A phenylalanine, flanked by an isoleucine and a tyrosine, lay exposed on the strands of a leucine-rich repeat protein from a Planctomycetaceae bacterium. This patch, with charged residues around its rim, was the target site for a nanobody that was altered step by step. All the structures and effects described here were predicted by computation, and none was tested in an experiment.

Target sequence: MTAVLLKGSRVGDETVATLHETPNIEALDLSDTLVTDESLQIIGGMAQLRILFLDRSNVSGVDLSDLGKLTRLQYLGVTVLGLTEDARAELQRQLPEVSISDD

Starting nanobody: QVQLQESGGGLVQAGGSLRLSCAASGRLSKNYMVGWFRQAPGKEREFVAAIQANVVFMKYVDSVKGRFTISRDNSKNTVYLEMNSLKPEDTAVYYCGAAKKFTLDYPRPEVYDYWGQGTQVTVSS

Residues are numbered sequentially along each chain, not by an antibody scheme. At the outset, the binder's CDR2 rested V55 and F57 against target I51, while its CDR3 placed F102 and L104 on target F53. From CDR1, N31 met target Y75 and hydrogen-bonded to target S99.

The first step combined V56D, K101H and D105Y. The backbone of binder V56 had hydrogen-bonded to target R50 and Q74, K101 had sat near the like charge of target R56, and D105 had formed a salt bridge with target K7. For predicted binding, the combination was beneficial, and the variant became the current lead. D56 kept the backbone bonds, H101 grazed target D103, and Y105 lay against target L5 and K7, while binder L104 gained contact with target A27 and I51. Reduced repulsion and broader nonpolar packing may have outweighed the lost salt bridge, but no single substitution could be credited.

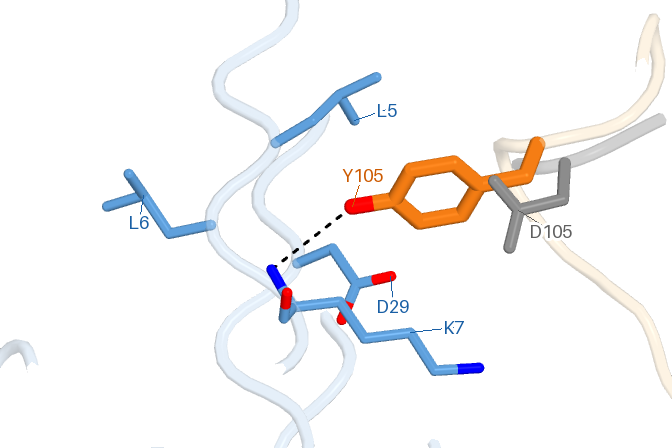
D105Y beside target L5, K7 and D29, with the old side chain in gray, the new one in orange and target residues in blue. The close-ups each come from a single predicted structure, whose polar contacts are dashed; the text goes by what most predictions agree on, which may be fewer bonds.

R108S changed a CDR3 residue that had no lasting contact with the target. Against the current lead, the variant roughly tied on predicted affinity and was not kept. Serine made no steady contact either, which probably explained the indifference.

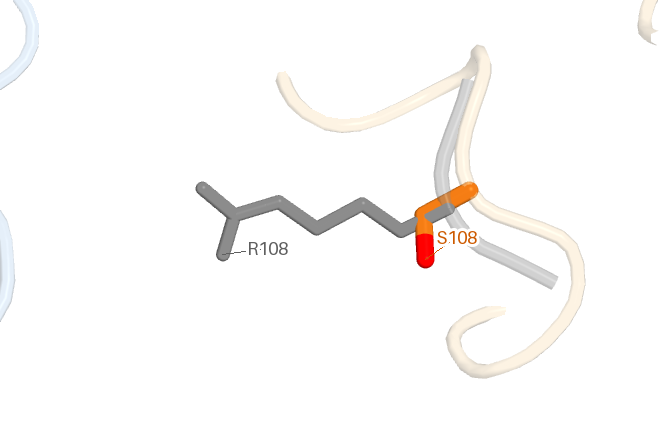
R108S, with no target residue near enough to be drawn.

The next step joined N54R, M58T, H101R and Y105D. Binder N54 and M58 had no regular partners, H101 had brushed target D103, and Y105 had covered target L5 and K7. Together the substitutions greatly reduced predicted affinity, and the variant could not be placed reliably on the target. Losing the tyrosine ring and restoring a positive charge at position 101 were both plausible causes.

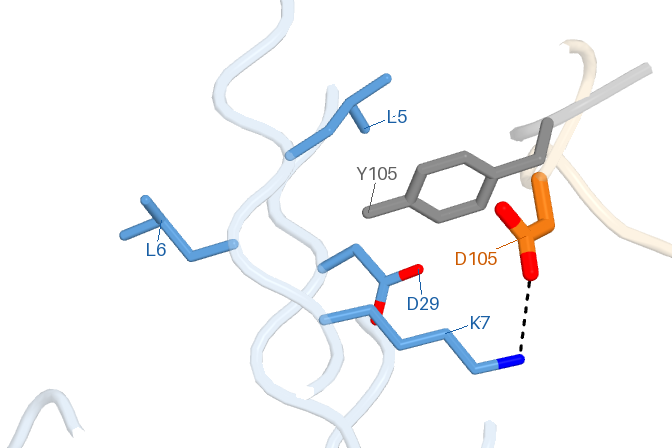
Y105D beside target L5, K7 and D29.

Y105Q altered only the binder tyrosine that lay on target L5 and K7. For modelled binding, it was harmful. Glutamine found no stable contact, and binder N31 lost its hydrogen bond to target S99, which binder N54 now touched. The broad ring apparently covered the leucine and the hydrocarbon stem of the lysine in a way that a flexible amide could not.

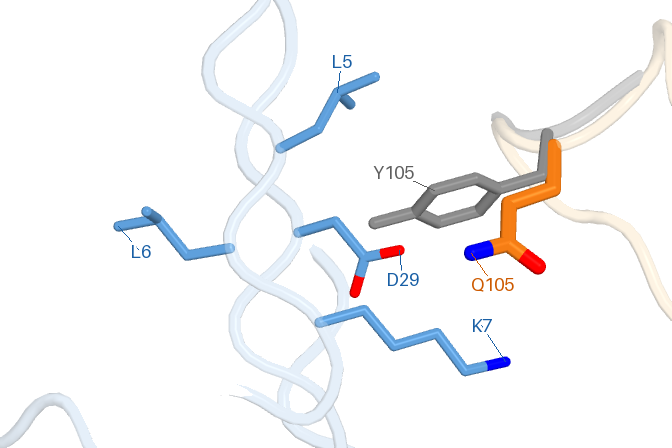
Y105Q beside target L5, K7 and D29.

F102L replaced the CDR3 ring seated on target I51, F53 and Y75. Against the current lead, this variant lost on computed affinity. Leucine reached the same residues, so the difference probably lay in the quality of the fit, with a flat ring suiting the target's aromatic side chains better than a smaller, branched group.

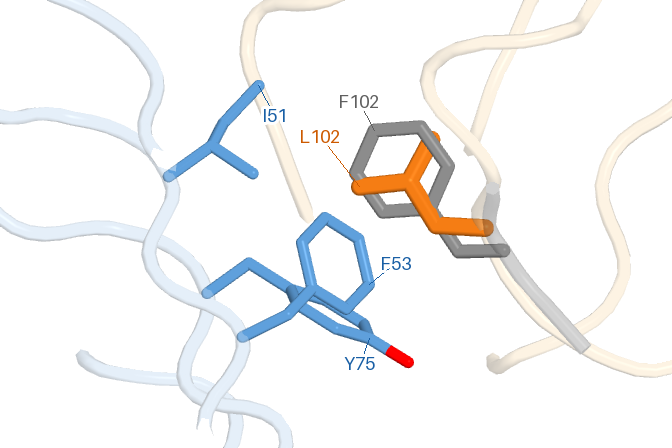
F102L among target I51, F53 and Y75.

F57S, L104P and Y105W came together. Binder F57 had leaned on target I51, L104 on target L5, A27, I51 and F53, and Y105 on target L5 and K7. The set sharply reduced expected affinity and left no dependable model of the complex. Serine removed nonpolar surface and proline may have distorted CDR3, although neither effect could be separated from that of the larger tryptophan.

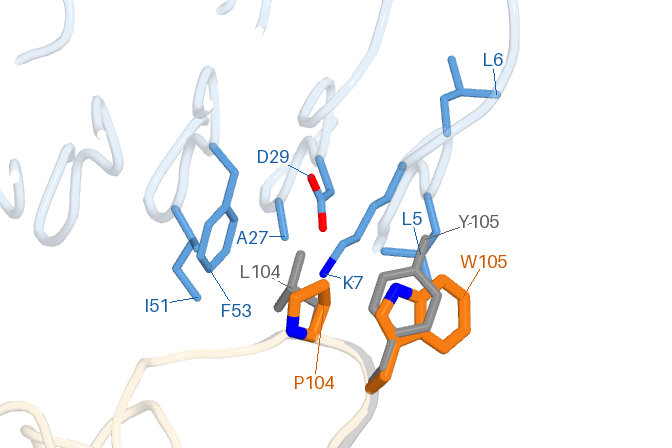
Y105W and L104P, with the variant laid onto the earlier design's pose, near target L5, K7, A27, I51 and F53.

F102I returned to the binder's contact with target I51, F53 and Y75. For predicted binding, it was very harmful, and the binding arrangement became uncertain. Isoleucine lacks the ring, as leucine does, but it also branches next to the backbone, which may have made it harder still to seat.

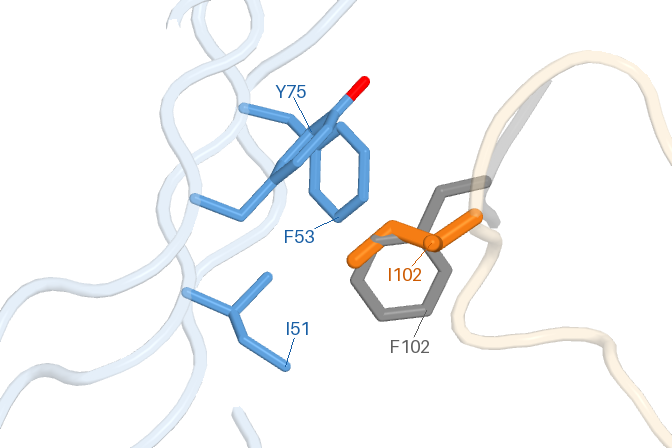
F102I among target I51, F53 and Y75.

Another step combined V55N, D56Q and T103F. Binder V55 had nestled against target I51, Q74 and Y75, the D56 backbone had bonded to target R50 and Q74, and T103 had just reached target F53. The variant lost heavily to the current lead on modelled affinity, and its contacts could not be assigned. A polar amide in the largely nonpolar seat of V55 was one possible reason.

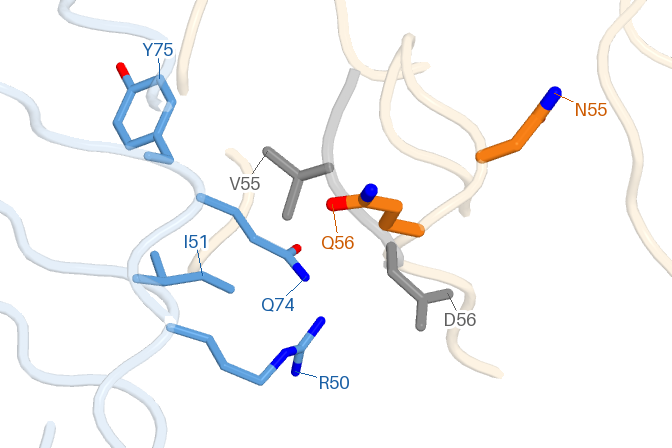
V55N and D56Q, with the variant laid onto the earlier design's pose, near target R50, I51, Q74 and Y75.

V55I, F57I, K59T and Y105L followed. Binder V55 and F57 had shared target I51, K59 had touched target M1, and Y105 had rested on target L5 and K7. These substitutions greatly reduced computed affinity, and no trustworthy pose emerged. Since positions 55, 57 and 105 all received hydrophobic residues, the result suggested that shape mattered as well as oiliness, though the lost lysine could also have contributed.

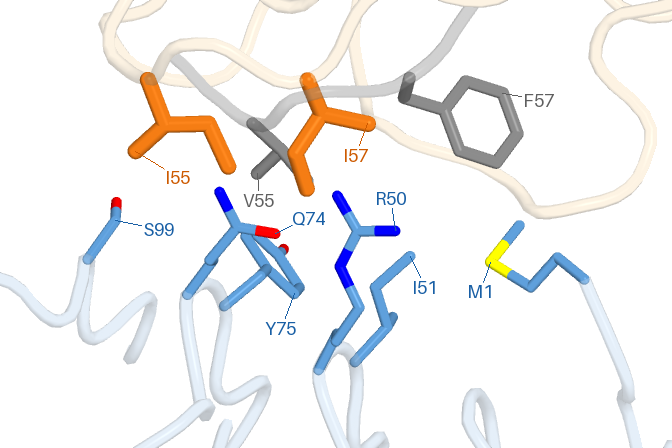
V55I and F57I near target M1, I51, Q74 and Y75.

M33Q, M58T, Y106F and P107D changed residues across the three CDRs, none in steady contact with the target. For predicted binding, the group was beneficial, and all four were carried into the current lead. The new residues also stayed off the target, and binder K59 lost its contact with target M1. The contacts did not explain the gain, though an effect on loop conformation was conceivable.

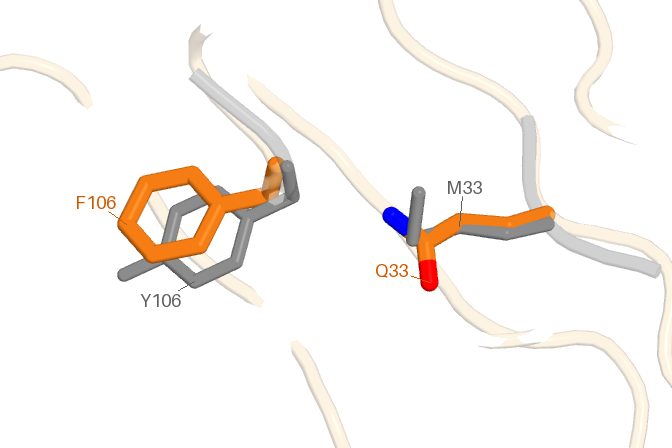
M33Q and Y106F, with no target residue near enough to be drawn.

L104F exchanged the binder leucine lodged among target L5, A27, I51 and F53. Against the current lead, the variant lost by a wide margin on predicted affinity and could not be positioned with confidence. The hollow over the small target A27 may have had room for leucine but not for a rigid ring.

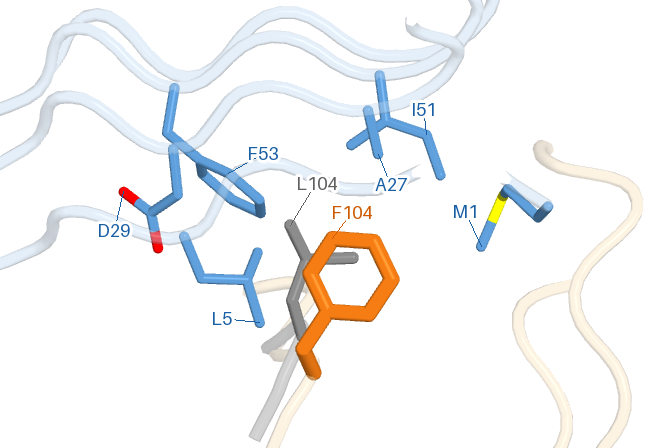
L104F among target L5, A27, I51 and F53.

K30N, in CDR1, replaced a lysine that only skimmed target S99. The substitution was about neutral with respect to expected affinity, and the current lead stood. Asparagine made no lasting contact, so the lysine's light touch had probably been worth little.

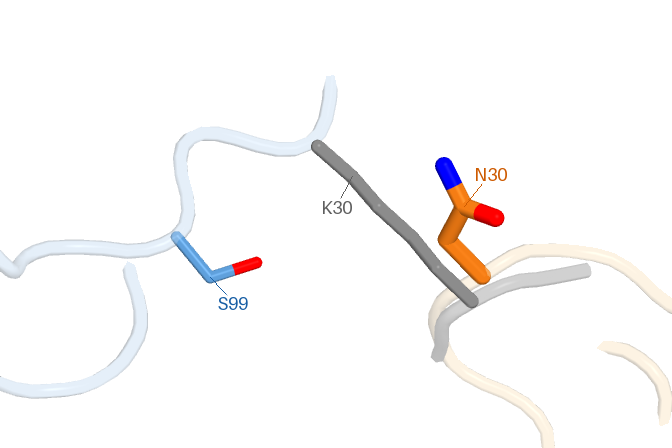
K30N near target S99.

L104Q again changed the binder residue that met target L5, A27, I51 and F53. For computed binding, it was severely harmful, and no reliable complex was obtained. Glutamine is close to leucine in size, so the likely penalty was the burial of an amide among nonpolar groups. Taken with L104F, this suggested a hollow that selected for both shape and hydrophobicity.

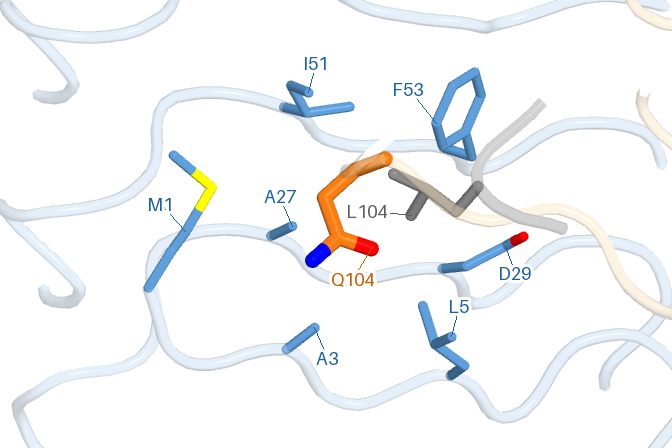
L104Q among target L5, A27, I51 and F53.

K30I, D56Y and F57W were made together. Binder K30 had grazed target S99, D56 had made its backbone bonds to target R50 and Q74, and F57 by now rested on target M1. The variant fell far behind the current lead on predicted affinity. W57 still met target M1, but I30 had no steady partner, and Y56 lost the backbone bonds and scarcely reached target R50. Binder N31 also parted from target Y75 and S99, and V55 from target I51, as though the bulkier CDR2 had eased this side of the nanobody away.

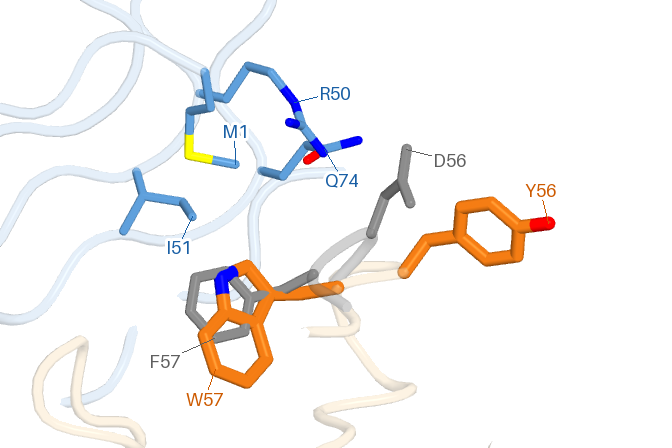
F57W and D56Y near target M1, R50, I51 and Q74.

D56N swapped carboxylate for amide at the binder position whose backbone bonded to target R50 and Q74. The substitution reduced modelled affinity. N56 kept only a faint contact with target R50, and again binder N31 left target Y75 and S99 while V55 left target I51. Attraction between aspartate and target R50 may have helped hold the loop in place. Charge was unlikely to be the whole explanation, because the starting valine had supported the same backbone bonds.

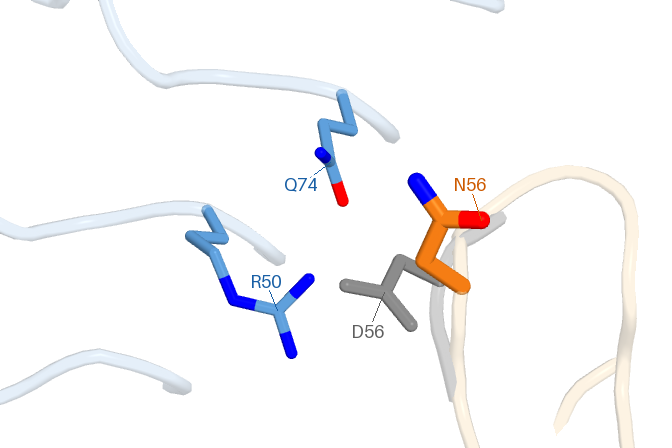
D56N beside target R50 and Q74.

F102L was then repeated in the current lead, where the binder's ring still lay on target I51, F53 and Y75. For predicted binding, it was harmful here too. Leucine once more kept the same partners, strengthening the inference that this surface preferred an aromatic ring.

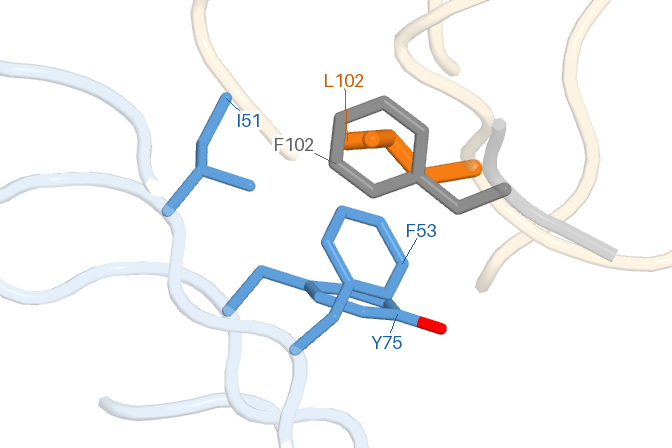
F102L beside target I51, F53 and Y75.

Q52N shortened a CDR2 side chain that had no steady contact with the target. Against the current lead, the variant won on computed affinity and was kept. N52 likewise stayed clear of the target, and binder V55 ceased to pack against target Q74, so the contacts offered no reason for the improvement.

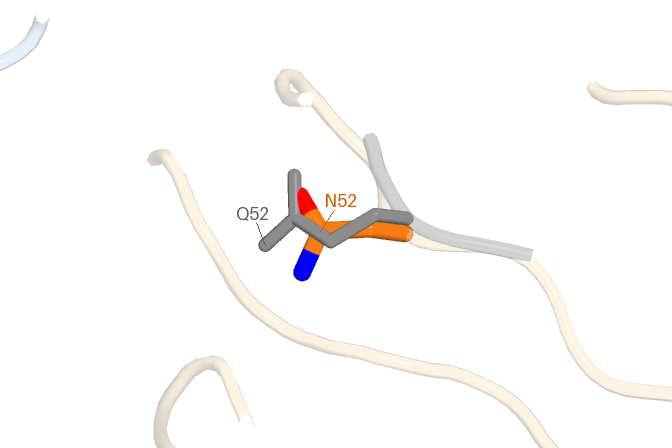
Q52N, with no target residue near enough to be drawn.

The best design thus carried M33Q, Q52N, V56D, M58T, K101H, D105Y, Y106F and P107D. It was predicted to bind far better than the starting nanobody, and its interface was modelled with confidence.

Final nanobody: QVQLQESGGGLVQAGGSLRLSCAASGRLSKNYQVGWFRQAPGKEREFVAAINANVDFTKYVDSVKGRFTISRDNSKNTVYLEMNSLKPEDTAVYYCGAAKHFTLYFDRPEVYDYWGQGTQVTVSS

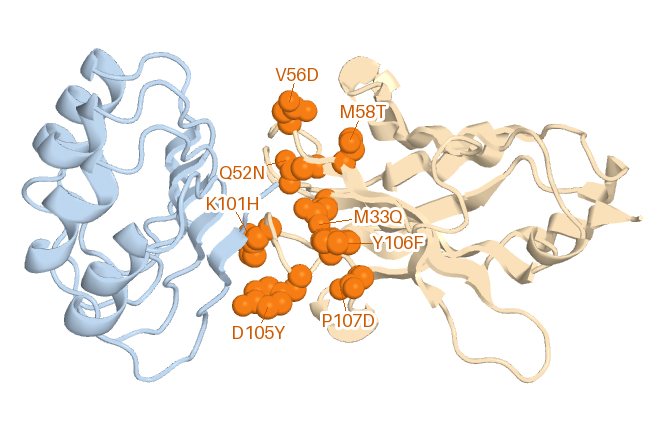
The whole final complex, with the target in pale blue, the binder in pale orange and side chains that differ from the start as orange spheres.

The predictions favored a binder that covered the target's nonpolar strands with closely fitted CDR3 side chains: phenylalanine at 102 on target I51, F53 and Y75, leucine at 104 among target L5, A27, I51 and F53, and tyrosine at 105 across target L5 and K7. Around this core, the favored design set V55 on target I51 and Y75, F57 on target M1, and N31 on target Y75 with a hydrogen bond to target S99. Aspartate was preferred to asparagine at binder position 56, where the backbone bonded to target R50 and Q74. Binder H101 ended up packed against target D103 and hydrogen-bonded to it, although its contribution was never isolated.

The predictions disfavored aliphatic replacements at binder position 102, a ring or an amide at 104, glutamine at 105, and the combined substitutions that disturbed V55 or F57. They were indifferent to the single substitutions at 30 and 108, yet rewarded some changes to loop residues that made no steady contact with the target.